Client: A tyrosine sits on one helix of my target, a winged helix-turn-helix domain-containing protein from unclassified Spirochaetota, and my nanobody is designed to cover it.

The target sequence is: MSKAAGEDRVVARIAECAETVAGALGEVGEINILRLSEYLGERSALTYQALGWLAHEGRIRYRQSESQVFVSLTEEEKRKHENDKSKRR

The starting nanobody is: EVQLVESGGGLVQAGGSLRLSCAASGSTSSDDYYGWYRQAPGKQRVVVASIDPDGSTIYSNSVKGRFTISRDNAKNTVYLQMNSLKPEDTAVYYCWLMNVNENRYWGQGTQVTVSS

Predicted starting complex, target first:
């Protein structure tokens, strides 16, 4: 499919991981960013790039507490996540 | 170099319980991270629970209070105790392991079916 296959594959992986992260945040709520990769069982570098992707899209928010940083979905994104969980029915 | 074998799945009525096991063999370590994810037909996989080397756990809200992940390092085994099962818990459950070098492994999965 992609002729710029290297860039397409990496970007596609990041975009896919971003959706996985968004789904996970909808299920776990707020989480310390340092624990997100272990919660997902995913490489930390890819996870941080996915967080950057979501942050750029305005879909997550951060909260600093002492020396720790937590992440969660924005309220708008939480509502989209519940509506887009096309599976309840 | 790491093999994971899930067991304990099956058919159960809503409200029932199942205990999944995941036996790890090969180049494992007490410093490994474990978790479970599940995938229902036609849906994306979702993380269910994870446990770090210190025994600290994280659960998705959909299972918190009903499911418990635990590990037995002497047996290189991780468990998922699933109580108060609901039809929406029906899925293939996969155990995964991630080591400190972030190499990832997962098993073939075990089917859990919860009838209403």
């Amino acid at each position: 499919m992609s002729k710029a296959a290297g860039e397409d594959r990496v970007v596609a992986r990041i975009a896919e991981c971003a959706e996985t992260v968004a789904g996970a945040l909808g299920e776990v709520g707020e989480i310390n960013i340092l624990r997100l990769s272990e919660y997902l069982g995913e490489r930390s570098a890819l996870t941080y790039q996915a967080l950057g992707w979501l942050a750029h899209e305005g879909r997550i928010r951060y909260r600093q507490s002492e020396s720790q940083v937590f992440v969660s979905l924005t309220e708008e994104e939480k509502r989209k996540h519940e509506n887009d969980k096309s599976k309840r029915r | 170099e790491v093999q994971l074998v899930e067991s304990g799945g099956g058919l159960v009525q809503a409200g029932g319980s199942l205990r999944l096991s995941c036996a790890a063999s090969g180049s494992t370590s007490s410093d490994d991270y474990y978790g479970w994810y599940r995938q229902a037909p036609g849906k994306q996989r979702v993380v269910v629970a994870s446990i770090d080397p210190d025994g600290s756990t994280i659960y998705s809200n959909s299972v918190k209070g009903r499911f418990t992940i635990s590990r037995d390092n002497a047996k290189n085994t991780v468990y998922l105790q699933m109580n108060s099962l609901k039809p929406e818990d029906t899925a293939v459950y996969y155990c995964w392991l991630m080591n400190v070098n972030e190499n990832r492994y997962w098993g073939q999965g075990t089917q859990v079916t919860v009838s209403s």

Consultant: That is target Y39, which the binder meets with V47, S50, I58 and S60. Binder CDR2 also reaches target R35, while CDR3 lies along target L40 to S44. Every structure here is computed, and every effect comes from comparing predicted interfaces, with nothing measured. Numbering runs sequentially along each chain, and the parent sequence means the best binder so far.

Client: Does D52->N + R104->Q in the binder weaken or strengthen binding?

Consultant: It weakens predicted binding greatly. In the parent sequence, D52 in CDR2 forms a salt bridge with target R35, and R104 in CDR3 forms one with target E42. Neutral amides can sustain neither, and no reliable pose emerges. The two effects can't be separated here.

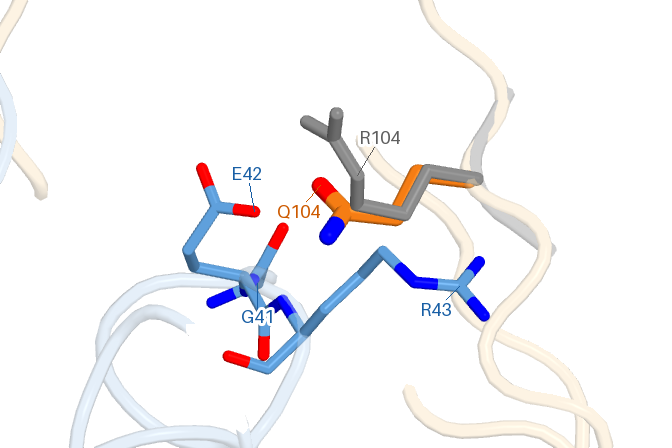
R104->Q beside target G41, E42 and R43, with the old side chain gray, the new one orange and target residues blue. Throughout, dashed lines are the polar contacts of just the one model drawn; only those that persist from model to model count as bonds in the text.

Client: Tell me whether S50->Q affects binding.

Consultant: It seems to: modelled binding weakens sharply. The small S50 in CDR2 rests against target Y39. Glutamine may be too long for that space, though the variant's placement is too uncertain to show a clash.

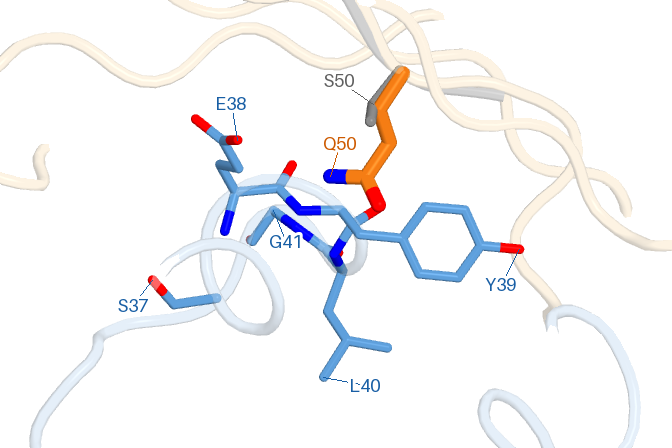
S50->Q with target E38, Y39 and L40.

Client: Is Y33->M + E102->S a neutral change?

Consultant: No, it's predicted to be very detrimental. Y33 in CDR1 leans on target E38, while E102 in CDR3 lies against target R43 and hydrogen-bonds to target S44. The variant has no dependable pose, and losing either the ring or the glutamate's reach could be responsible.

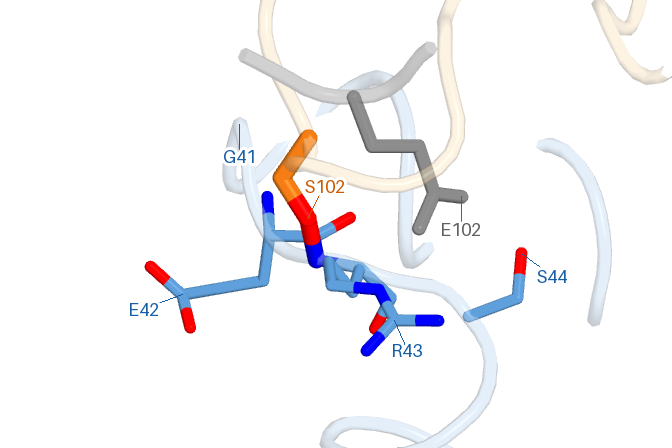
E102->S with target E42, R43 and S44.

Client: Does I58->R weaken or strengthen binding?

Consultant: It weakens it severely in the prediction, leaving no settled pose. I58 in CDR2 nestles among target I31, R35 and Y39. Arginine probably suits this poorly, bringing a positive charge into a largely nonpolar patch beside another arginine.

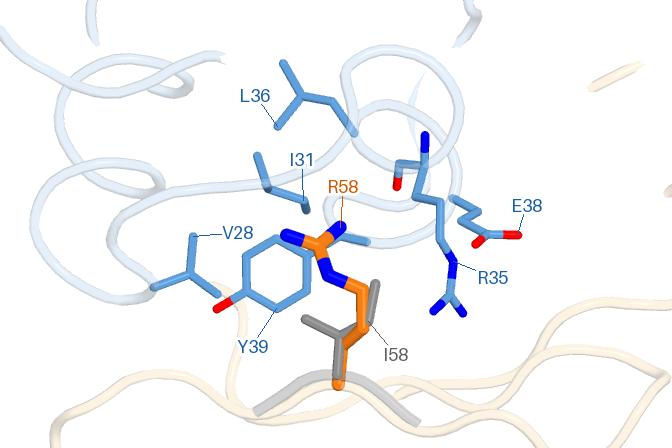
I58->R with target I31, R35 and Y39.

Client: Tell me whether N101->D + E102->A affects binding.

Consultant: It seems to: expected binding falls steeply, and the pose becomes uncertain. N101 in CDR3 has no stable partner, whereas alanine at 102 cannot make glutamate's hydrogen bonds to target S44. That makes E102->A the likelier cause, although it isn't isolated.

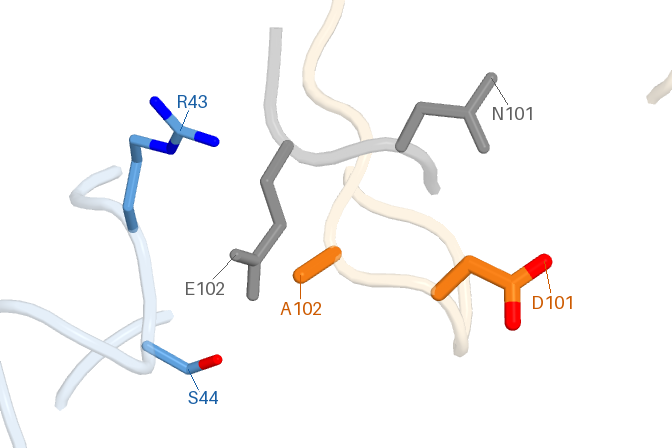
N101->D + E102->A with target R43 and S44.

Client: Is I58->V neutral as far as binding goes?

Consultant: No, it's computed to be detrimental, with no trustworthy pose. Valine is still branched and nonpolar but is one carbon smaller, which suggests that filling the space between target I31, R35 and Y39 matters too.

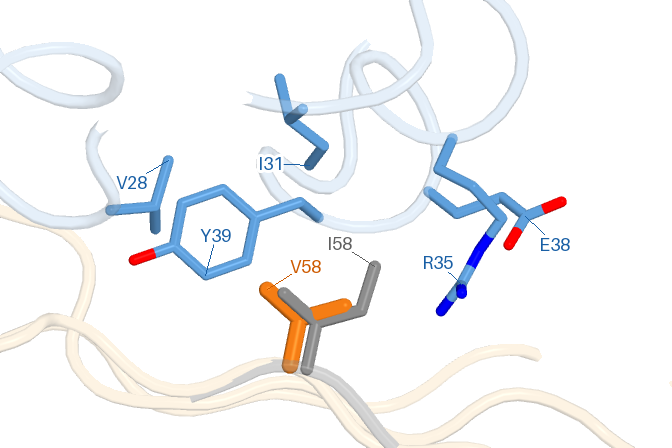
I58->V with target I31, R35 and Y39.

Client: Does D52->N + M98->K weaken or strengthen binding?

Consultant: It strengthens predicted binding, and both mutations enter the parent sequence. N52 only grazes target R35 and E38, giving up the salt bridge with the first but also the like-charge encounter with the second. In CDR3, M98 rests on target G41 and E42, whereas K98 hydrogen-bonds to that glutamate's backbone. Either mutation could supply the gain, which comes despite binder E102 fitting less closely against target S44.

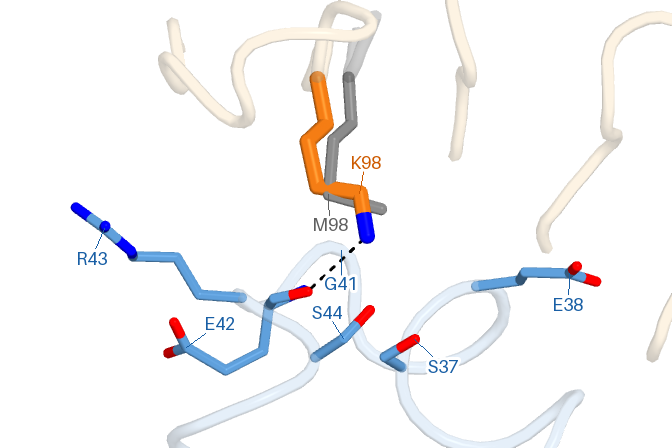
M98->K with target E38, G41 and E42.

Client: Tell me whether Y59->R affects binding.

Consultant: It doesn't appear to in the prediction, so the parent sequence stays. Either side chain at this CDR2 position just brushes target V28 and Y39. Binder Y37 picks up contact with target L40, without evident benefit.

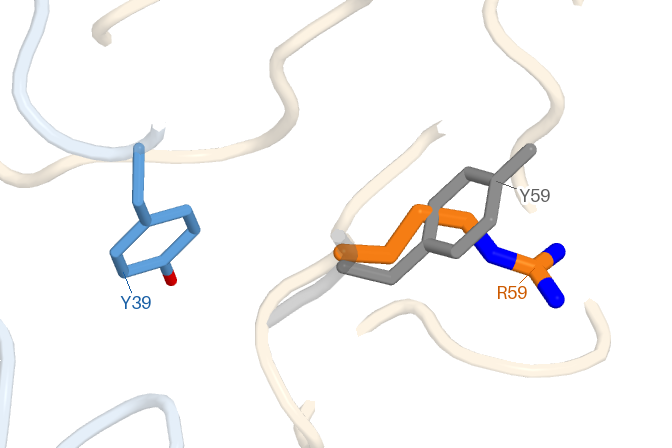
Y59->R with target Y39.

Client: Is S56->E a neutral change?

Consultant: No, it's predicted to be beneficial, and it is carried forward. Serine's hydrogen bond from CDR2 to target R35 becomes a salt bridge, plausibly replacing the charge pairing lost at binder position 52. Elsewhere, binder Y37 gains packing and a hydrogen bond with target L40, and binder E102 settles back against target S44, while binder R104 loses some packing against target E42.

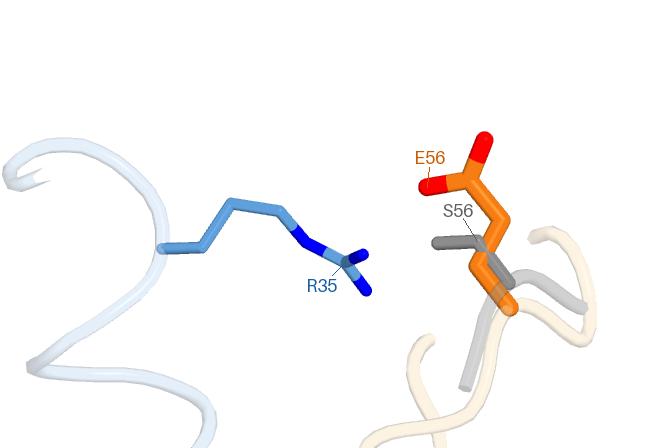
S56->E with target R35.

Client: Does R104->L weaken or strengthen binding?

Consultant: It weakens modelled binding. Arginine hydrogen-bonds to the backbone of target G41 and pairs with target E42. Leucine touches that glutamate but can make neither bond, which probably explains the loss. Binder Y37 and K98 also lose some packing.

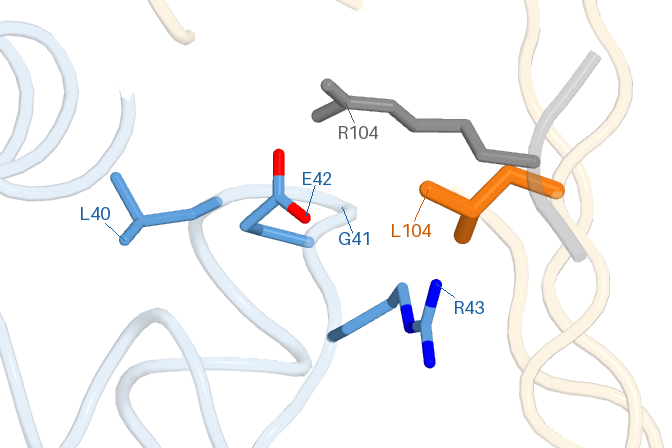
R104->L with target L40, G41 and E42.

Client: Tell me whether E102->K affects binding.

Consultant: It seems to: predicted binding weakens greatly. Glutamate accepts hydrogen bonds from the side chain and backbone of target S44, while lysine finds no lasting contact. It cannot accept those bonds, and target R43 may repel it. A new hydrogen bond from binder R104 to target L40 doesn't compensate.

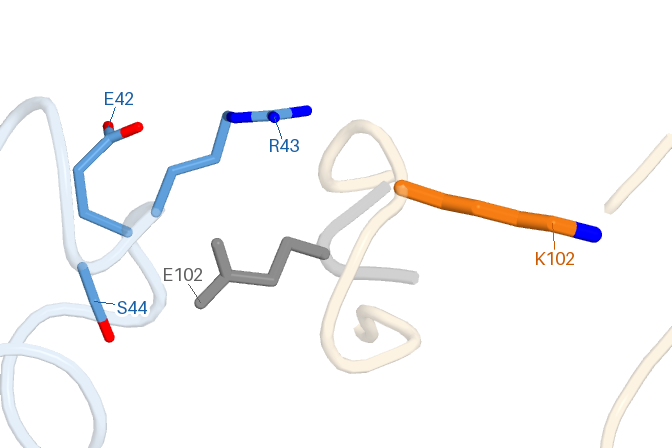
E102->K with target E42, R43 and S44.

Client: Is D31->K + S50->A + D54->E neutral?

Consultant: No, it's computed to be beneficial, and all three join the parent sequence. A50 lies against target Y39 as serine does, and a methyl group may suit the ring better than a hydroxyl. Positions 31 in CDR1 and 54 in CDR2 have no consistent target contact before or after. Binder R104 gains a hydrogen bond to the backbone of target L40, but no single mutation can take the credit.

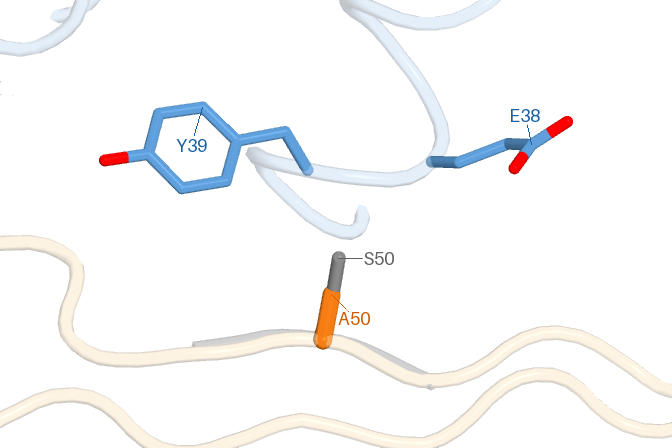
S50->A with target E38 and Y39.

Client: Does I58->Y + W96->Y + R104->Q weaken or strengthen binding?

Consultant: It weakens expected binding drastically, and no clear pose remains. Tyrosine at 58 may crowd target I31, R35 and Y39. In CDR3, the broad ring of W96 over target L40 and G41 shrinks, and position 104 loses the charge that pairs with target E42. Any of these could contribute.

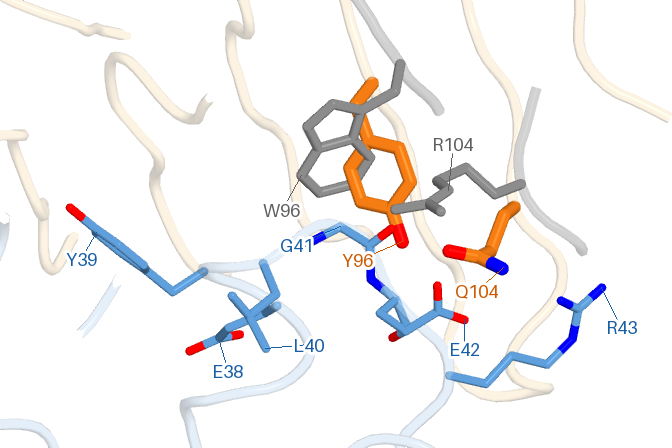
W96->Y + R104->Q with target L40, G41 and E42.

Client: Tell me whether Y59->R affects binding in the current parent sequence.

Consultant: It seems to: predicted binding now weakens. R59 still skims target V28 but loses the light touch on target Y39. Binder I58 gains contact with target V28, while binder R104 loses its bond to target L40. These small shifts don't clearly explain the result, but a mutation's effect evidently can depend on its background.

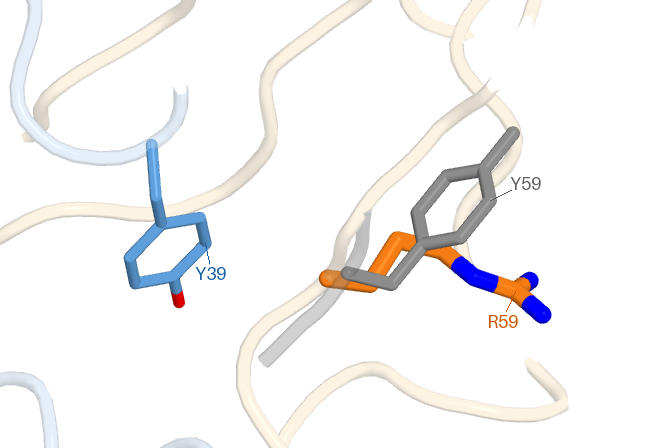
Y59->R with target Y39.

Client: Is Y59->N + E102->R + R104->F a neutral change?

Consultant: No, it's modelled as highly detrimental, with an unresolved pose. Binder Y59 is peripheral, but binder E102 and R104 bond to target S44, L40, G41 and E42. Arginine cannot replace an acceptor, nor phenylalanine a charged donor, so the CDR3 mutations are the likely causes.

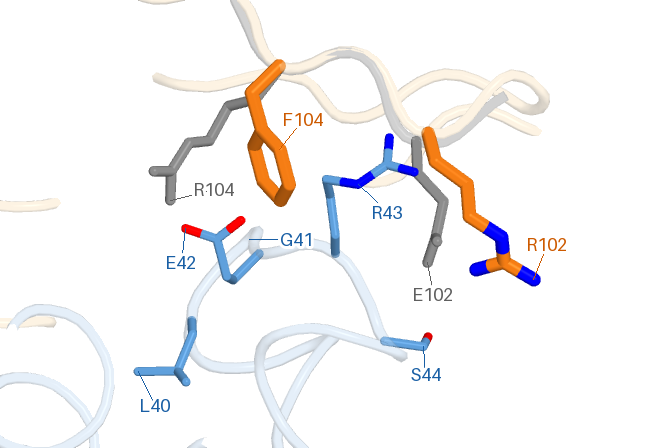
E102->R + R104->F with target L40 through S44.

Client: Does R104->L weaken or strengthen binding in this background?

Consultant: It weakens predicted binding again. Leucine lies against target G41, E42 and R43, but the salt bridge and the hydrogen bonds to the target backbone disappear, and binder K98 slips off target G41. Nonpolar contact seems a poor substitute.

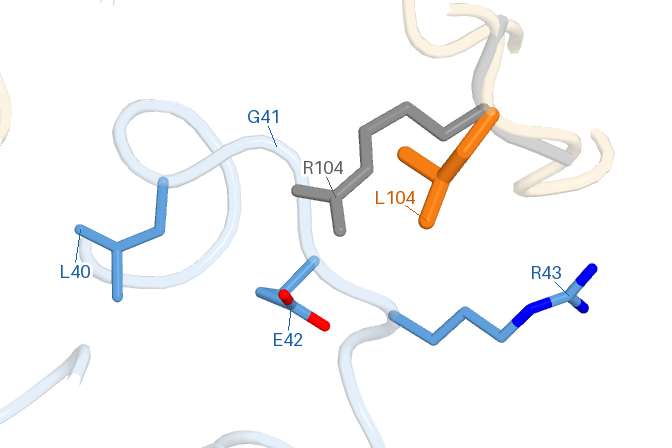
R104->L with target G41, E42 and R43.

Client: Tell me whether N52->G affects binding.

Consultant: It seems to: computed binding weakens. In this parent sequence, N52 hydrogen-bonds to target E38, whereas glycine holds no contact. Binder E56 also ends up near the like charge of target E38. Both changes may outweigh the packing that binder K98 gains against target E42.

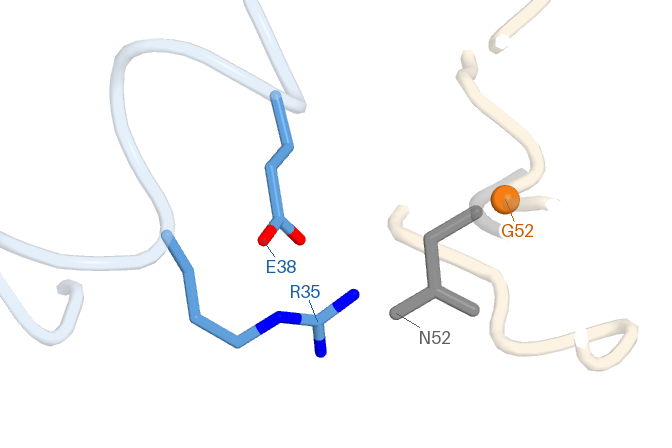
N52->G with target R35 and E38.

Client: Is P53->D neutral as far as binding goes?

Consultant: No, it's predicted to be detrimental. Neither residue engages the target consistently, so contacts don't explain it. Proline may help hold CDR2 in shape.

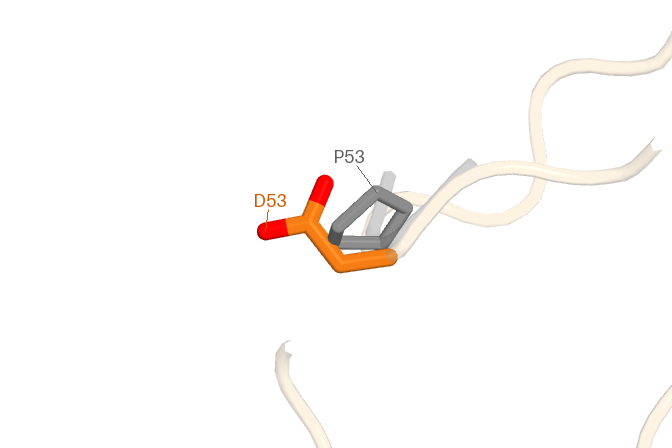
P53->D in the binder, with no target residue near enough to draw.

Client: Which design comes out best overall?

Consultant: The one carrying D31->K + S50->A + D52->N + D54->E + S56->E + M98->K. Its predicted binding is far better than the starting nanobody's, though the modelled interface is only moderately certain.

Its sequence is: EVQLVESGGGLVQAGGSLRLSCAASGSTSSKDYYGWYRQAPGKQRVVVAAINPEGETIYSNSVKGRFTISRDNAKNTVYLQMNSLKPEDTAVYYCWLKNVNENRYWGQGTQVTVSS

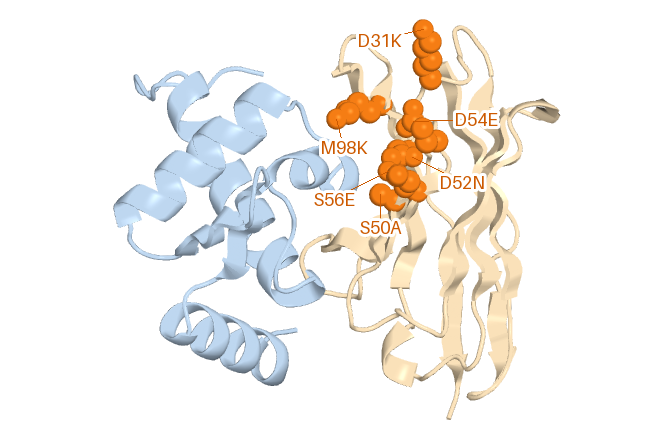
The whole final complex, with the target pale blue, the binder pale orange and side chains that differ from the start as orange spheres.

Client: So what does this target want from a binder?

Consultant: The predictions favor a snug, nonpolar fit around target Y39 and L40, from binder V47, I58, W96 and a small residue at 50. Binder Y37 adds a hydrogen bond to the backbone of target L40, and framework residues S60, N61 and S62 meet target E27, though no trial varies these four.

Along target L40 to S44, they favor polar partners: an accepting glutamate at binder 102, a donating, positive arginine at 104, and possibly lysine at 98. Target E38 is met by binder Y33 and a neutral amide at 52. Glutamate at binder 56 is favored too, although its salt bridge to target R35 isn't among the final model's main contacts.

In the binder, they argue against glutamine at 50, a smaller or positive residue at 58, charge reversal at 102 and leucine at 104. They also discourage glycine at 52, aspartate at 53 and arginine at 59.